User: An arginine on this contact-dependent growth inhibition system immunity protein from Nocardia meets both CDR1 and CDR3 of a nanobody.

The target is: MLESDASIEQLEGRWPESDPDASRLIRVVHGLRRLPISALTAEDLRILLGQREAVSAVLPRALDLIDADPLTSGDMYPGDLLVVVLRLGEAGALNSKDIDRLRVAIERIRQIDDGSVVGEIWERAASLGIA

The starting binder is: EVQLVESGGGLVQPGGSLRLSCAASGFTHRLYFRAWFRQAPGKEREFVAESYNDRIKNYGASVVGRFTMSRDDSKNTVYLQMNSLRAEDTAVYYCAAATYVTASDDLDYWGQGTLVTVSS

The two are predicted to dock like this:
């Protein structure tokens, strides 16, 4: 039996119970905080990082997925996870090593892009100085 | 286009059980978010259950502990197992879905409903 993986809740502490009138987005975030980080999917990570939740805890996994496939996607479009991480970079939430990993990802996409990659990837990469 | 079809409603005695099904078809994006609502005559629609990716489930206070939601993604179907039914559970039950999570609480797709009557 493998040891249980840590959840965000285990690393950062339990949140108070959500307001009964909380939005679906908030209710989903509360639930995601209780799952093992190793079990979070690309869509789960897109949601969390889009809300700036637990960035230090989950960013490494998001970057690992992006390293494996830069166009890995949640539920929206190819590369939607990368877009959220690029937005974090623009907001100053990434260190230089993280930015270097994104530069590699952008170069890999450029080598395989047939014109179908969403424009936001290029716009945000340019904003960061990596495209 | 996306269609959601509920089934499994009917007449049941208090303390009984029913299993509702909601089959989805016509979607081009995976329906990660599935939910059940109900509406009793003359009352506002009430949240019953929701499932995000079958790993995060939430239930309304009036049904928690008695109702269980599950999914079978190979059949694009969600289920609502309703146990220990009470007269207060009498309602038309609707399933609903969304393709992804956004800031909006709107659900994109709704079924036509299935009637559950709990009566002795």
């Amino acid at each position: 039996m493998l040891e249980s993986d840590a959840s965000i809740e285990q690393l950062e502490g339990r949140w108070p119970e959500s307001d009964p009138d909380a939005s679906r987005l908030i209710r989903v975030v509360h639930g995601l905080r209780r799952l093992p980080i190793s079990a979070l999917t690309a869509e789960d990570l897109r949601i969390l990082l889009g809300q700036r939740e637990a960035v230090s805890a989950v960013l490494p996994r998001a970057l690992d997925l992006i390293d494996a496939d830069p166009l890995t996607s949640g539920d929206m479009y190819p590369g939607d996870l990368l877009v959220v991480v690029l937005r974090l970079g623009e907001a100053g939430a990434l260190n230089s090593k993280d930015i270097d990993r994104l530069r590699v990802a952008i170069e890999r996409i450029r080598q395989i892009d047939d014109g179908s990659v969403v424009g936001e990837i290029w716009e945000r990469a340019a904003s960061l100085g990596i495209a | 286009e996306v269609q959601l079809v509920e089934s499994g409603g009917g007449l049941v005695q208090p303390g009984g059980s029913l299993r509702l099904s909601c089959a989805a078809s016509g979607f081009t994006h995976r329906l990660y978010f599935r939910a059940w609502f109900r509406q009793a005559p003359g009352k506002e629609r009430e949240f019953v259950a929701e499932s995000y990716n079958d790993r995060i489930k939430n239930y309304g206070a009036s049904v928690v502990g008695r109702f269980t939601m599950s999914r079978d993604d190979s059949k694009n179907t969600v289920y609502l197992q309703m146990n220990s039914l009470r007269a207060e559970d009498t309602a038309v039950y609707y399933c609903a879905a969304a393709t992804y999570v956004t800031a909006s609480d709107d659900l994109d797709y709704w079924g036509q409903g299935t009637l559950v009557t709990v009566s002795s």

Expert: That is target Arg24, numbering each chain sequentially rather than by an antibody scheme. All structures and binding effects here are predicted, not measured. Each variant is built on and compared with the reference, the best design so far.

User: Binder Tyr52 rests on target Val28 and Ile47 and hydrogen-bonds to Asp44, while binder Leu107 grazes target Arg24. Would you expect Y52G/L107Q to destabilise the complex?

Expert: Yes, the predicted destabilisation is large. No reliable pose emerges, perhaps because glycine leaves that hydrophobic patch uncovered.

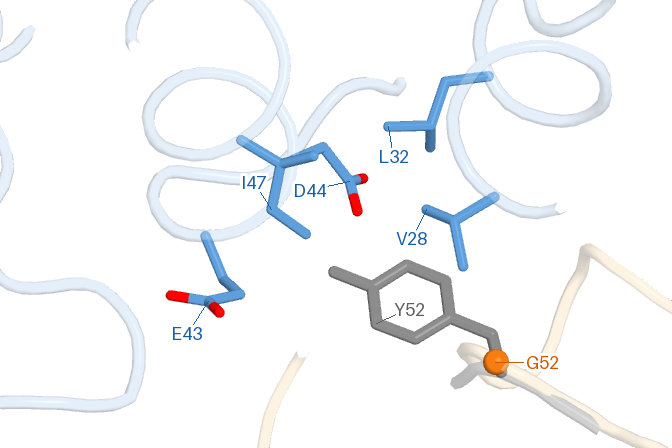
Y52G near target Val28, Asp44 and Ile47, with old side chains gray, new ones orange and target residues blue. Only one of the repeated predictions is pictured each time, with dashes for its possible hydrogen bonds; the text follows the consensus of the predictions, so the two can differ.

User: Binder Arg55 bonds to target Ala39 and Asp44, and binder Ile56 covers target Gly31 and Leu32. Is binding lower or higher after R55H/I56N?

Expert: Much lower in the prediction, with no dependable placement. Polar asparagine may suit that nonpolar surface poorly, though neither change is isolated.

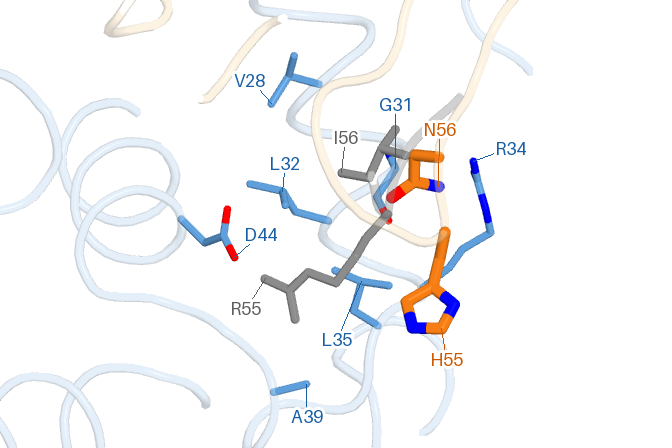
R55H/I56N near target Gly31, Leu32 and Asp44.

User: Binder Tyr32 touches and hydrogen-bonds to target Asp75, and binder Glu50 salt-bridges target Arg27. Does Y32H/E50Q improve binding?

Expert: No, predicted binding declines sharply and the pose is uncertain. Losing the charge pair could be responsible.

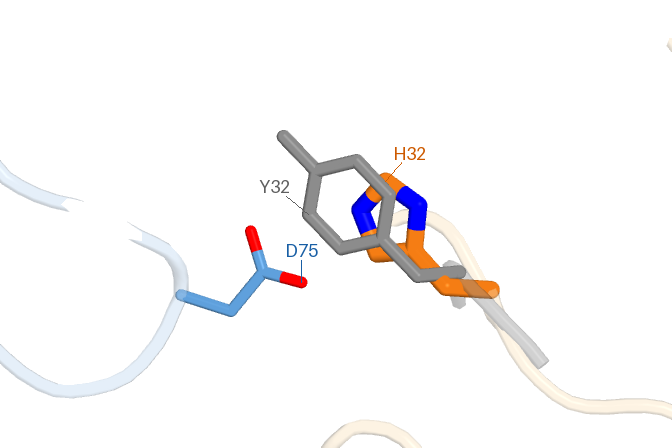
Y32H beside target Asp75.

User: Binder Phe33 lies against target Arg24, and binder Ala103 skims target Leu25. What is the net effect of F33L/A103F?

Expert: A large predicted loss, without a settled pose. Removing the ring from Arg24 or crowding CDR3 might explain it.

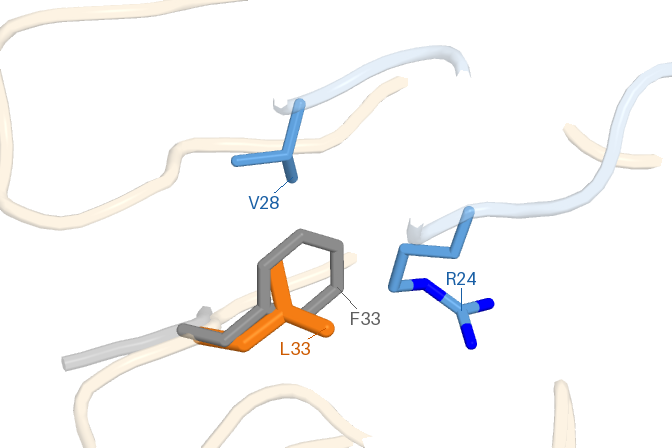
F33L near target Arg24 and Val28.

User: Any benefit from Y32H alone, at the contact with target Asp75?

Expert: Yes, a predicted benefit, and this becomes the reference. Histidine keeps both packing and hydrogen bonding, so the contacts don't explain the gain. The result does implicate E50Q in the earlier loss.

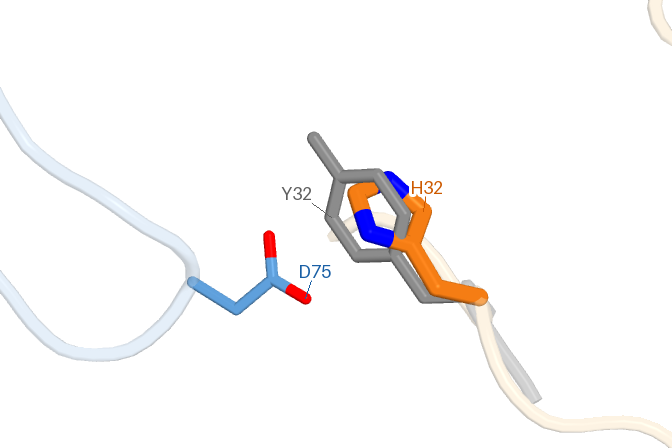
Y32H beside target Asp75.

User: Binder Ala98 grazes target Arg24, which binder Leu107 now leans on. With A98T/L107I, gain, loss or no real change?

Expert: No real change is predicted, so the reference stays. Both new residues only brush Arg24, suggesting that close packing here is dispensable.

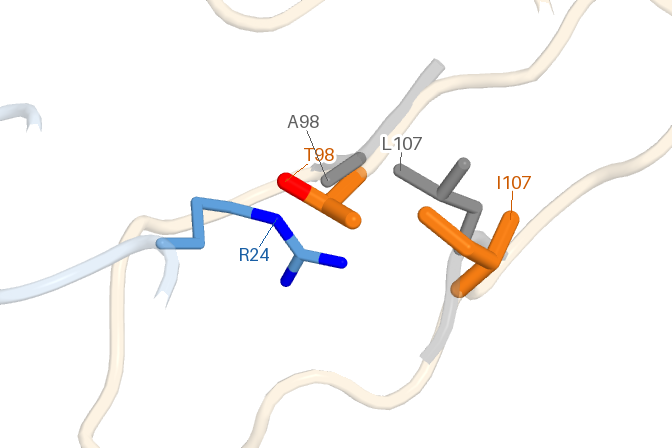
A98T/L107I around target Arg24.

User: Would F33Y/Y52I destabilise the complex? It alters the rings on target Arg24 and on the Val28 and Ile47 patch.

Expert: Yes, severe destabilisation is predicted, with no trustworthy pose. Isoleucine is hydrophobic but lacks tyrosine's reach and hydroxyl, which may matter for target Asp44.

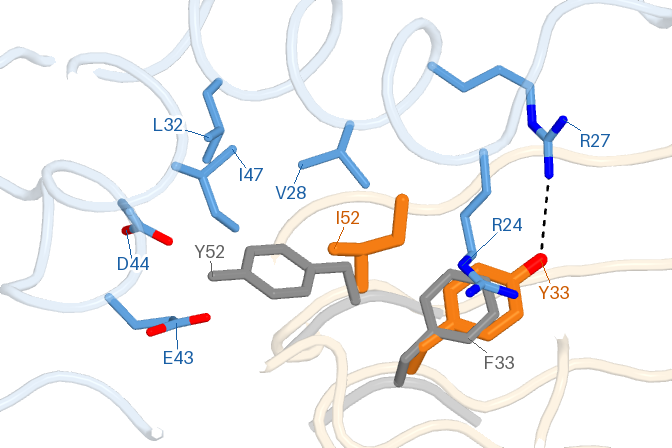
F33Y/Y52I near target Arg24, Val28, Asp44 and Ile47.

User: Y52N/N58K replaces the same tyrosine and binder Asn58, which just reaches target Arg27. Is binding lower or higher?

Expert: Far lower, as modelled, and the placement is unresolved. Every Tyr52 replacement has fared badly, suggesting its ring matters, although each came with another change.

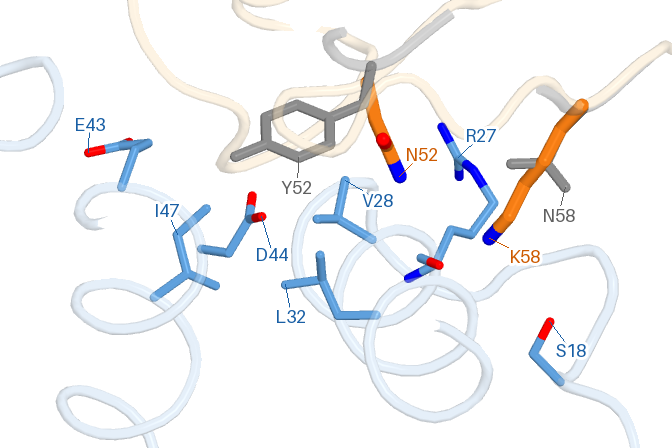
Y52N/N58K laid onto the earlier pose, near target Arg27, Val28 and Asp44.

User: Binder Tyr100 contacts target Asp75 and Met76, while binder Ala103 skims target Ser23 and Leu25. Does Y100N/A103Q improve on the reference?

Expert: No, predicted binding is on a par, and neither change is kept. Both new residues touch Met76, and binder Asn100 makes a backbone hydrogen bond to target Arg24, possibly offsetting the lost ring.

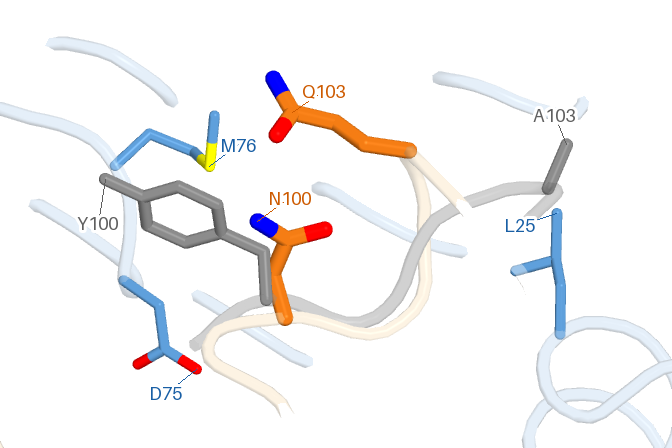
Y100N/A103Q near target Leu25, Asp75 and Met76.

User: Binder Arg55 now touches target Leu35 while salt-bridging Asp44, and binder Ser104's backbone bonds to target Arg24. What is the net effect of R55K/S104N?

Expert: A predicted net loss. Those contacts all persist, so they offer no clear explanation.

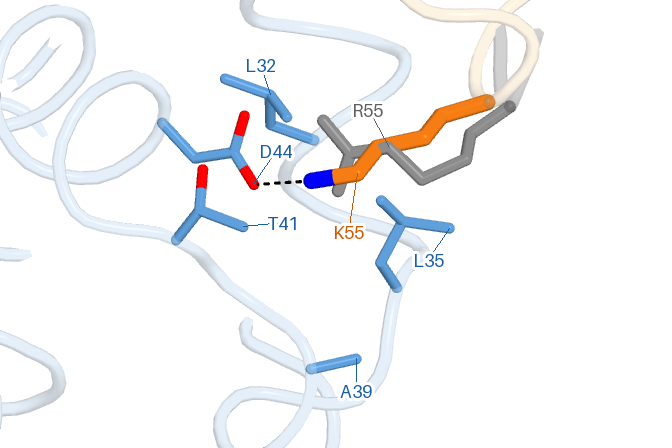
R55K near target Leu35 and Asp44.

User: Binder Asn58 brushes target Arg27, and binder Leu107 rests on target Arg24. Any benefit from N58Q/L107F?

Expert: None, it is a major predicted liability. No convincing pose forms; perhaps the larger side chains fit poorly.

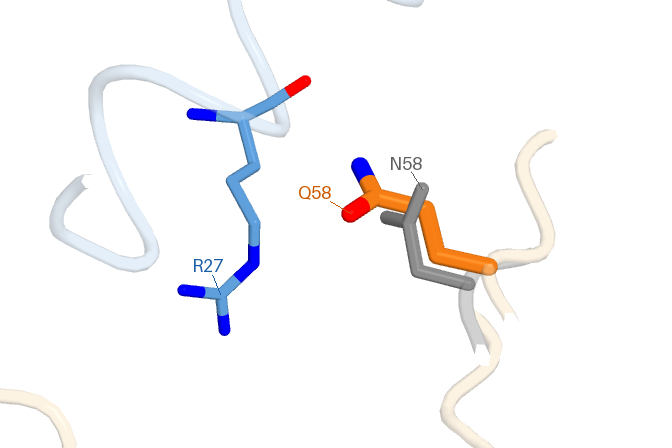
N58Q beside target Arg27.

User: Say we introduce F33Y/R55I, altering the ring on target Arg24 and the arginine on target Leu35 and Asp44. Gain, loss or no real change?

Expert: A large predicted gain, giving a new reference. Binder Tyr33 stays on Arg24, Ile55 meets Leu35 without the salt bridge, and binder His32 adds contact with target Glu43. A compact hydrophobe may suit Leu35, but the added hydroxyl could also contribute.

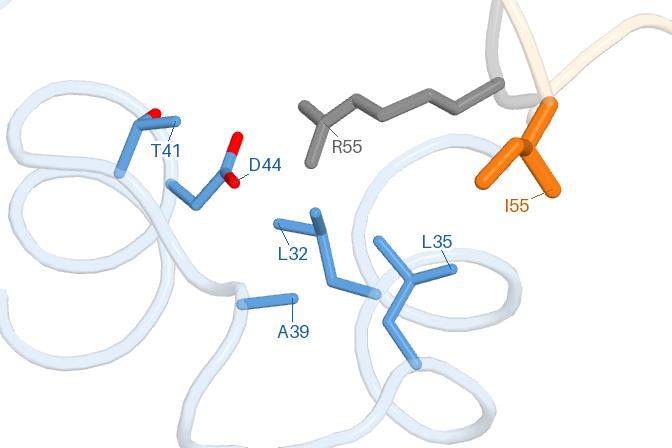
R55I near target Leu35 and Asp44.

User: Binder Val101 sits on target Leu25, Val28 and Ile47, its backbone bonding to Arg46. Would V101I destabilise the complex?

Expert: No, predicted stability is about the same, and valine stays. Isoleucine trades target Val28 for Arg24 and keeps the rest, apparently an even exchange.

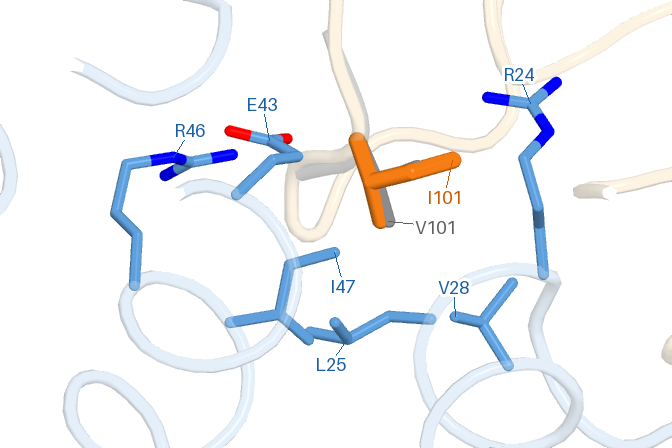
V101I among target Arg24, Leu25, Val28 and Ile47.

User: N58R/Y100V alters the light contact with target Arg27 and the ring on target Asp75 and Met76. Is binding lower or higher?

Expert: Higher in the prediction, and both changes carry forward. Binder Val100 settles on target Leu25 and Ile47, taking over its neighbour's backbone bond to Arg46. Binder His29, Leu31 and His32 gain contacts with target Asp75. Binder Arg58 lies against target Arg27 despite their like charges, so improved packing may outweigh repulsion.

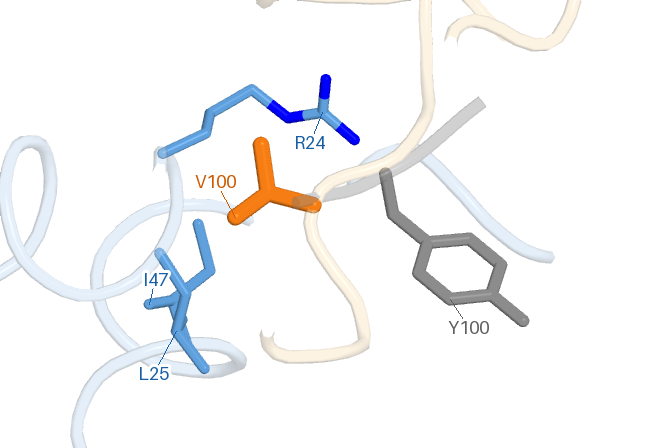
Y100V near target Arg24, Leu25 and Ile47, with the old binder laid onto the new pose.

User: Binder His29 contacts target Asp75 and Met76, and binder His32 contacts target Glu43 and Asp75. Does H29R/H32R improve binding?

Expert: No, predicted binding falls steeply. Binder Arg32 gains a salt bridge to Asp75, but Arg29 only hydrogen-bonds to the target backbone, and binder Leu31 loses its packing. Compact rings may fit this loop better than long, flexible chains.

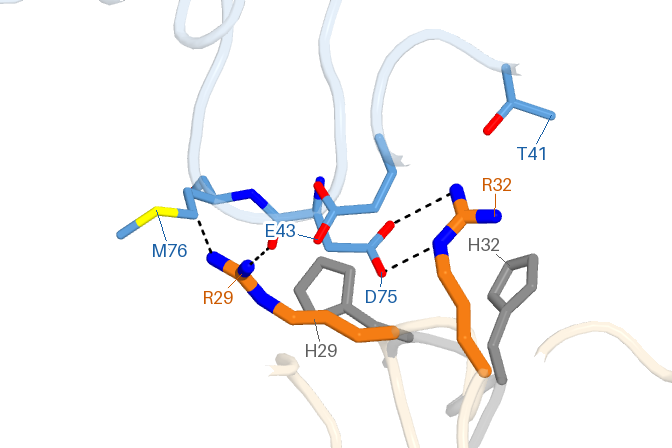
H29R/H32R near target Glu43, Asp75 and Met76, with the old binder laid onto the new pose.

User: Binder Asn53 grazes target Leu35, and binder Ser104's backbone bonds to target Arg24. What is the net effect of N53H/S104E?

Expert: A large computed loss. Binder His53 engages target Asp44 while binder Tyr52 loses contacts there, and Glu104 finds no steady partner. Either disruption could be responsible.

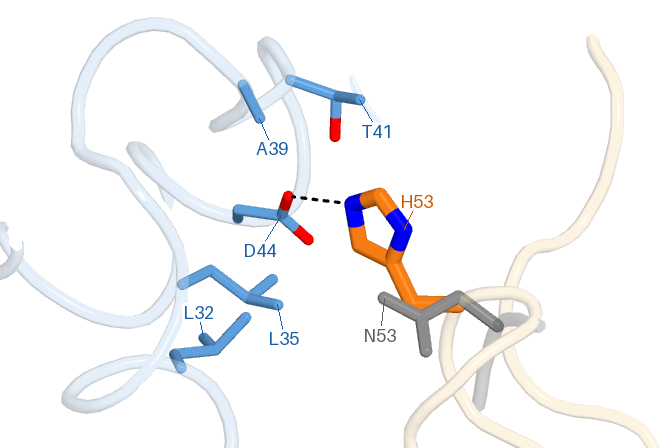
N53H near target Leu35 and Asp44.

User: Binder Leu31 touches target Asp75, and binder Asp106's backbone bonds to target Arg24. Any benefit from L31I/D106V?

Expert: None, the predicted penalty is large. Binder Val106 keeps the bond, but Ile31 disengages and Val100 leaves target Leu25 and Ile47. Lost packing, or lost negative charge near Arg24, may be the cause.

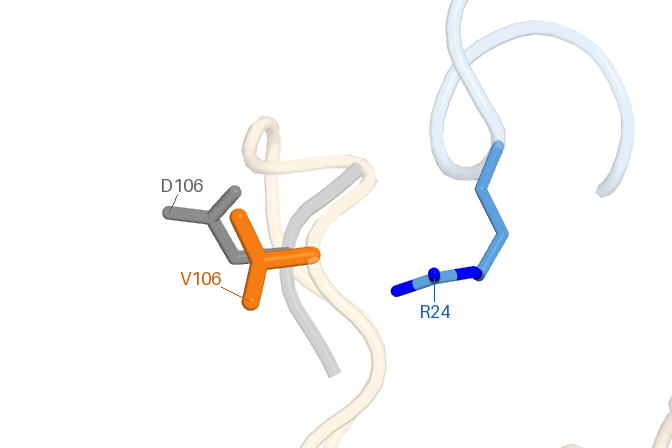
D106V beside target Arg24.

User: Which design is best overall?

Expert: Y32H/F33Y/R55I/N58R/Y100V, which has a confidently modelled interface and far better predicted binding than the start.

Its sequence is: EVQLVESGGGLVQPGGSLRLSCAASGFTHRLHYRAWFRQAPGKEREFVAESYNDIIKRYGASVVGRFTMSRDDSKNTVYLQMNSLRAEDTAVYYCAAATVVTASDDLDYWGQGTLVTVSS

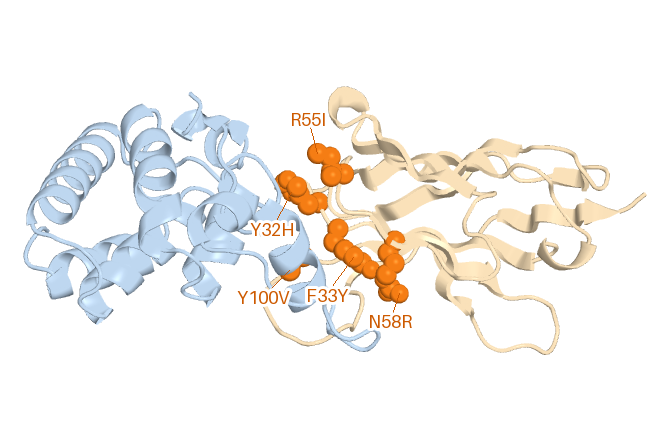
The final complex, with the target pale blue, the binder pale orange and changed side chains as orange spheres.

User: What does this target want from a binder?

Expert: The predictions favor an aromatic ring at binder position 33 against target Arg24, which the backbone of binder residues 104 to 106 also holds, and an acid at 50 facing target Arg27.

They favor nonpolar cover elsewhere: binder Tyr52 on target Val28 and Ile47 while bonding to Asp44, isoleucines at 55 and 56 on target Leu35 and Leu32, and valine at 100 on target Leu25 and Ile47, introduced together with binder Arg58. Histidines at binder 29 and 32 suit the target loop around Asp75.

Since most changes came in pairs, the cautions are inferences: avoid shrinking binder Tyr52, neutralising Glu50, making Ile56 polar or swapping both histidines for arginines, and don't give up close packing just to add a salt bridge.